# Fitting a nanobody to a JAB domain helix

A helix that displays leucines beside an arginine poses a double problem: a binder must cover the nonpolar side chains while leaving the charge with water or a polar partner. A nanobody faced such a surface on its target, a JAB domain-containing protein.

Target sequence: MKLIDTPIKLNFLKLITRLSLLNNCEICGLGVKNSLFFLKNIAPDKKTGFLVDPIDYFGIFNKSKIDFCFHSHPEGSCNPSSMDIEMSQNALIDFLIFSVRDKKFSLYNPVREETIYFSI

Starting nanobody: QVQLQESGGGLVQAGGSLRLSCAAAGRPITELFIGWFRQAPGKEREFVGTMGDDGGETYYADSVKGRFIISRDNAKNTVYLQMNSLKPEDTAVYYCAAIDDDDDVPNVEPYWGQGTQVTVSS

Numbering ran sequentially along each chain, without an antibody scheme. The site centered on target residues L15, R18, L19, L21 and L22, which met the binder's framework and its three variable loops, CDR1 to CDR3. Each step made substitutions in the working design, the best binder so far. All structures and binding effects were computed predictions, and none was measured experimentally.

## Step 1: F33->P and N107->Y

Binder F33, in CDR1, lay against target L15, R18, L19 and L22, while N107 in CDR3 grazed target K103. With F33->P and N107->Y in place, the binder was predicted to underperform the working design. No reliable pose emerged. Losing the broad aromatic ring may have uncovered the helix, although neither substitution was tested alone.

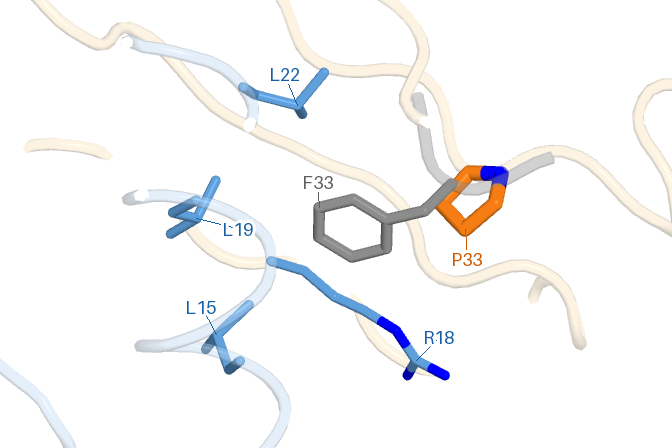
F33->P is overlaid on the earlier pose near target L15, R18, L19 and L22, with the old side chain gray, the new one orange and target residues blue. Each close-up shows one of several predicted models, with close polar atoms joined by dashes; the discussion ignores those that don't recur across predictions.

## Step 2: Y59->D, P106->H and N107->K

Y59 in CDR2 covered target L15 and F38. In CDR3, P106 made a backbone hydrogen bond to target K103, which binder N107 brushed. The triple variant's computed binding was inferior to the working design's, and its placement was uncertain. An aspartate beside nonpolar groups, or a lysine near another lysine, could have contributed.

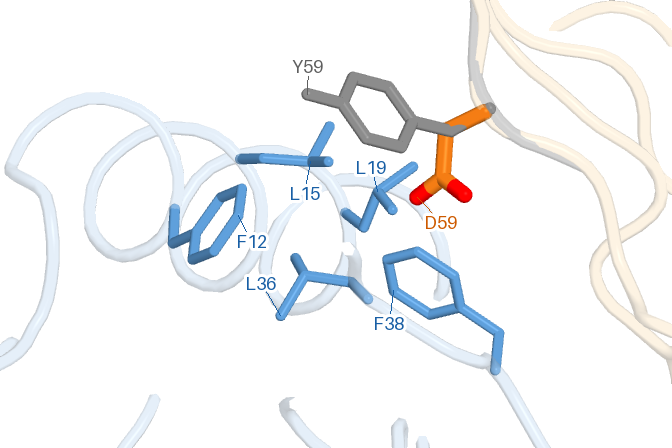
Y59->D is overlaid on the earlier pose near target F12, L15 and F38.

## Step 3: D102->R and P110->L

Within CDR3, D102 had no lasting target contact, and P110 rested on target L22. In the model, D102->R with P110->L seemed to disfavor complex formation. Without a dependable structure, the cause remained unresolved.

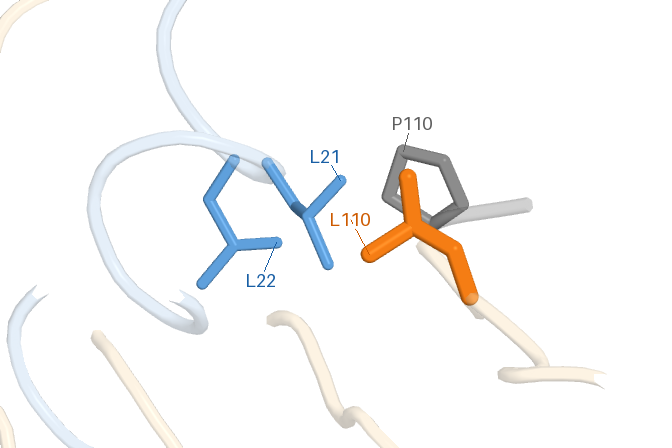
P110->L is shown beside target L21 and L22.

## Step 4: D101->K

D101 in CDR3 formed a salt bridge with target R18. The complex bearing D101->K was predicted to be looser than that of the working design. Its geometry was unclear, but the charge reversal presumably removed an attraction that nothing in this variant replaced.

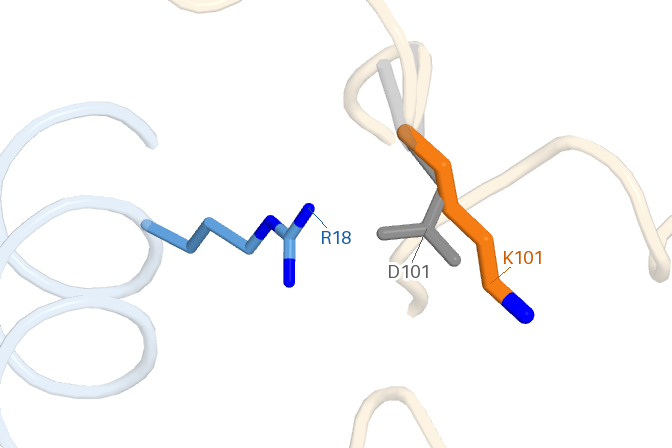
D101->K is overlaid on the earlier pose near target R18.

## Step 5: F33->R, T50->V and D101->E

Binder F33 covered the target helix, T50 in CDR2 touched target L19, and binder D101 paired with target R18. After these three substitutions, the modelled interface was less stable and had no well-defined arrangement. Glutamate preserved the charge and valine the approximate size, so arginine near the target's leucines and R18 was the likeliest, though unproven, cause.

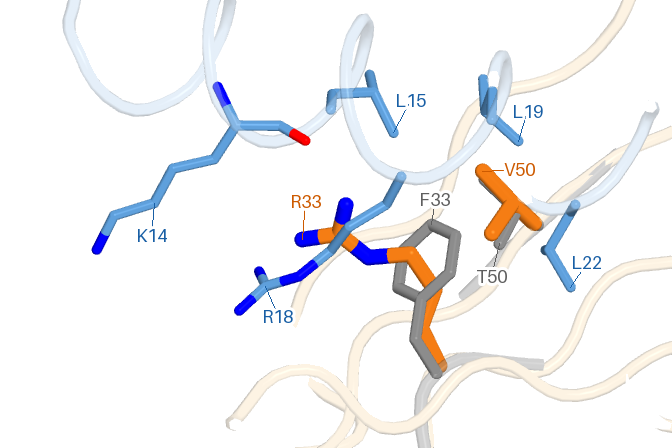
F33->R and T50->V are overlaid on the earlier pose near target L15, R18, L19 and L22.

## Step 6: T50->L and V105->Q

Binder T50 sat against target L19, while V105 in CDR3 scarcely reached target K103. Carrying T50->L and V105->Q, the binder was predicted to fall short of the working design. It could not be placed reliably. The larger leucine may have crowded the helix, but its effect was inseparable from the glutamine's.

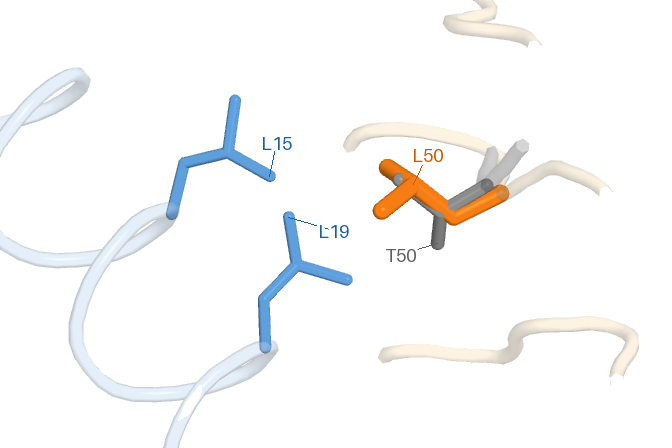
T50->L is shown beside target L15 and L19.

## Step 7: D102->T

Binder D102 lacked a consistent partner on the target. The D102->T variant was indistinguishable from the working design in predicted binding and was not retained. Threonine found no partner either, suggesting that the position contributed little. Nearby, binder V105 met target I120 and binder P106 met target R18 and L21, while binder K43 no longer approached target K40, all without net benefit.

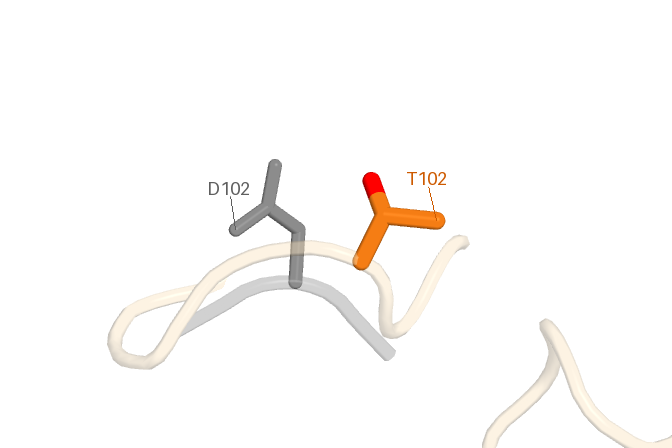
D102->T is shown with no target residue close enough to draw.

## Step 8: G35->L and N107->Q

G35 in CDR1 lightly touched target L22, as binder N107 did target K103. Relative to the working design, G35->L with N107->Q was predicted to disfavor association. No trustworthy pose resulted. Leucine may have been too large for the space beside glycine, although the glutamine could also have mattered.

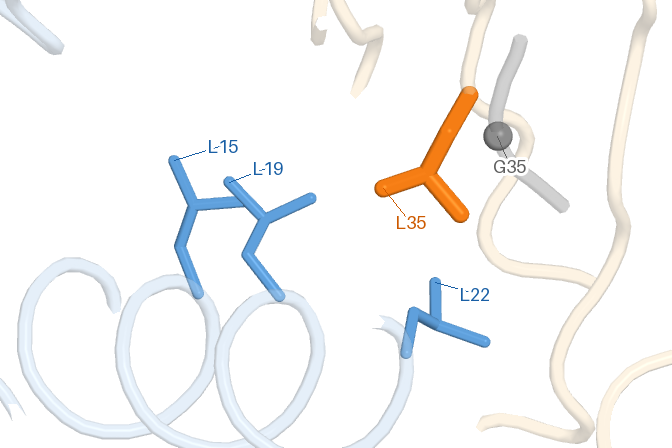
G35->L is shown beside target L15, L19 and L22.

## Step 9: Y59->F and D103->N

Binder Y59 contacted target L15 and F38, and D103 in CDR3 formed a salt bridge with target R18. The complex bearing Y59->F and D103->N was expected to be looser, and its structure was uncertain. Both substitutions roughly preserved shape, which pointed to the lost charge, the lost hydroxyl or both.

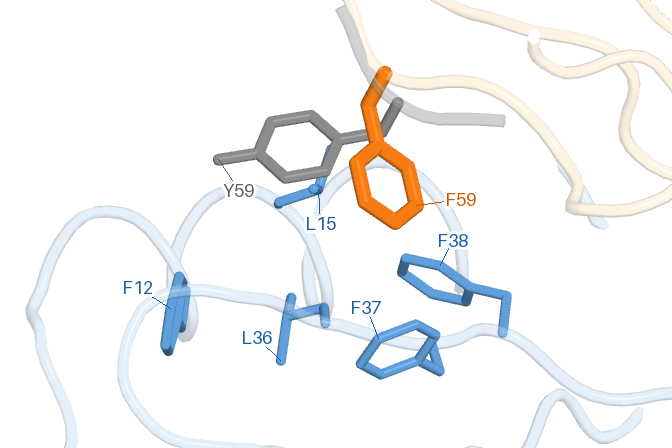
Y59->F is shown beside target F12, L15 and F38.

## Step 10: G56->S and P110->K

G56 in CDR2 made no persistent target contact, while binder P110 lay on target L22. After G56->S and P110->K, the interface was predicted to be more stable, and this variant became the working design.

Binder S56 remained unengaged, and binder K110 kept the contact with target L22, probably through its methylene groups. Binder E44, A97 and V108 gained contacts with target C25, L22 and L21, respectively, while binder T50 left target L19. The nanobody may have settled into a better fit, though neither substitution could be credited alone.

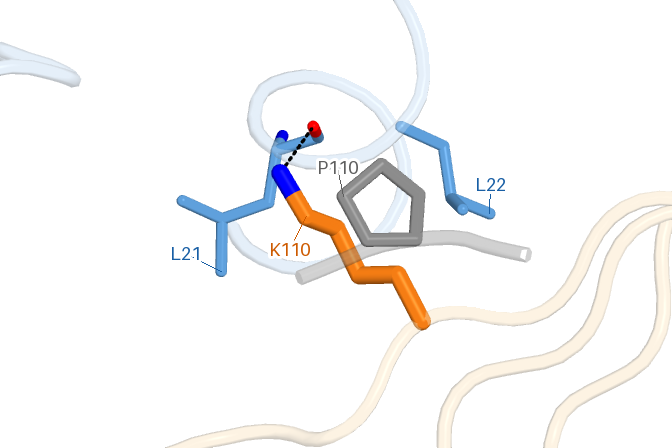
P110->K is shown beside target L21 and L22.

## Step 11: A98->Y

A98 in CDR3 only skimmed target L22. With A98->Y in place, the binder was predicted to underperform the new working design. Tyrosine engaged that leucine no better, and framework residues F37 and E44 lost their respective contacts with target N23 and C25. The added bulk may have disturbed the fit indirectly.

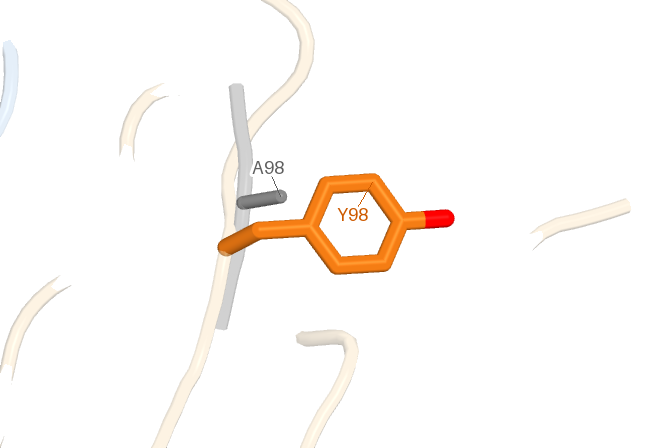
A98->Y is shown with no target residue within drawing range.

## Step 12: G35->P

Binder G35 now had no regular contact with the target. Set against the working design, the G35->P variant showed superior computed binding and was carried forward. Proline nestled against target L19 and L22, while binder F33 lost contact with the latter. The compact ring plausibly filled a space that glycine left empty and that leucine may have overfilled in step 8.

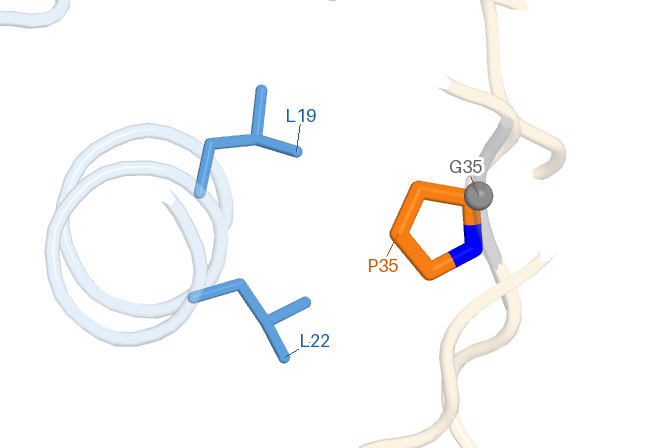
G35->P is shown beside target L19 and L22.

## Step 13: F33->P, T50->R and I99->V

Binder F33 covered target L15, R18 and L19, binder T50 grazed target L15, and I99 in CDR3 pressed against target R18 and L22. Together, the substitutions were predicted to disfavor complex formation strongly. No credible pose was obtained. Shrinking two nonpolar side chains while adding a bulky cation probably spoiled the fit to the helix.

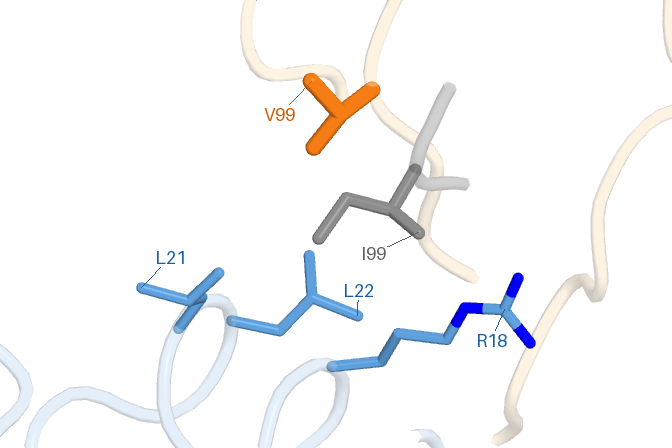
I99->V is overlaid on the earlier pose near target R18, L21 and L22.

## Step 14: P35->L, D53->P and A97->V

Binder P35 touched target L19 and L22, D53 in CDR2 by now formed a salt bridge with target R18, and A97 in CDR3 abutted target L22. The triply substituted complex was predicted to be far looser than the working design's, with no settled geometry. Crowding around target L22 and loss of the salt bridge were both plausible causes.

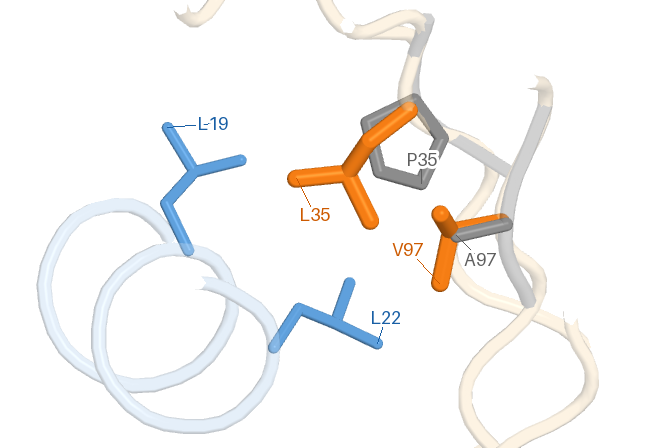
P35->L and A97->V are overlaid on the earlier pose near target L19 and L22.

## Step 15: D101->K, V105->I and P106->N

In CDR3, D101 paired with target R18, V105 had no steady partner, and P106 now only brushed target K103. After these substitutions, the modelled interface was more stable, and the variant became the working design.

Binder K101 made a backbone hydrogen bond to target R18, binder I105 lay against target T17, F98 and K103, and binder N106 remained marginal. D101->K had been unfavorable alone in step 4. Here, binder D53's pairing with target R18 and the new isoleucine contacts may have compensated, although no substitution's contribution was isolated.

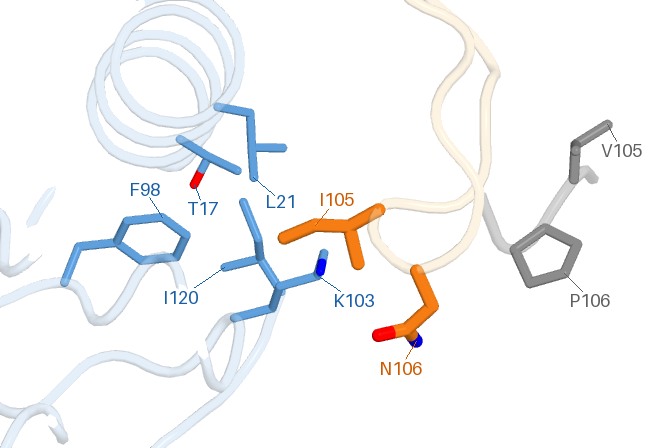
V105->I and P106->N are shown near target T17, F98 and K103, with the old binder overlaid on the new pose.

## The resulting design

The best design combined G35->P, G56->S, D101->K, V105->I, P106->N and P110->K. Its predicted binding was far better than the starting nanobody's, and its interface was modelled with confidence.

Final sequence: QVQLQESGGGLVQAGGSLRLSCAAAGRPITELFIPWFRQAPGKEREFVGTMGDDGSETYYADSVKGRFIISRDNAKNTVYLQMNSLKPEDTAVYYCAAIDKDDDINNVEKYWGQGTQVTVSS

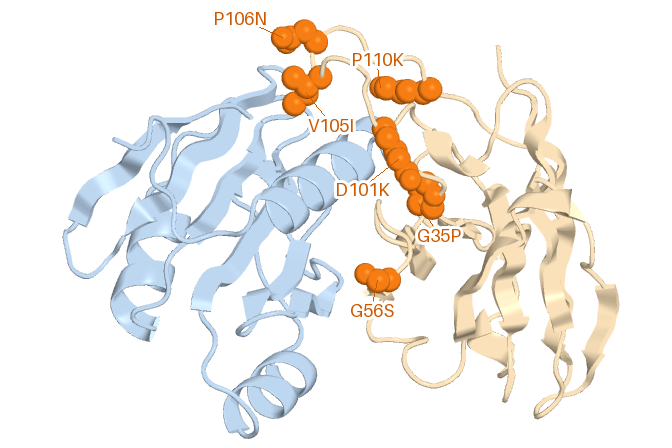
The whole final complex shows the target in pale blue, the binder in pale orange and the substituted side chains as orange spheres.

## What the predictions favored

The predictions favored a closely fitted nonpolar cover for the target's leucines. Aromatic binder residues F33, F37, F47, Y59 and W112 supplied breadth, alongside aliphatic I99 and compact P35 and A97. Binder K110 lay along target L21 and L22 and hydrogen-bonded to the backbone of the former, while binder I105 extended the cover to target F98.

Polar contacts bordered this core. Acidic binder residues D53 and E44 paired with target R18 and K46, respectively, and binder R45 and D62 made backbone hydrogen bonds to target N23 and F38.

The predictions disfavored tyrosine at binder position 98 and removal of an acidic partner of target R18 without compensation. On the weaker evidence of combined substitutions, they also argued against replacing the binder's aromatic rings at 33 and 59 or adding bulky side chains at 35, 50 and 97.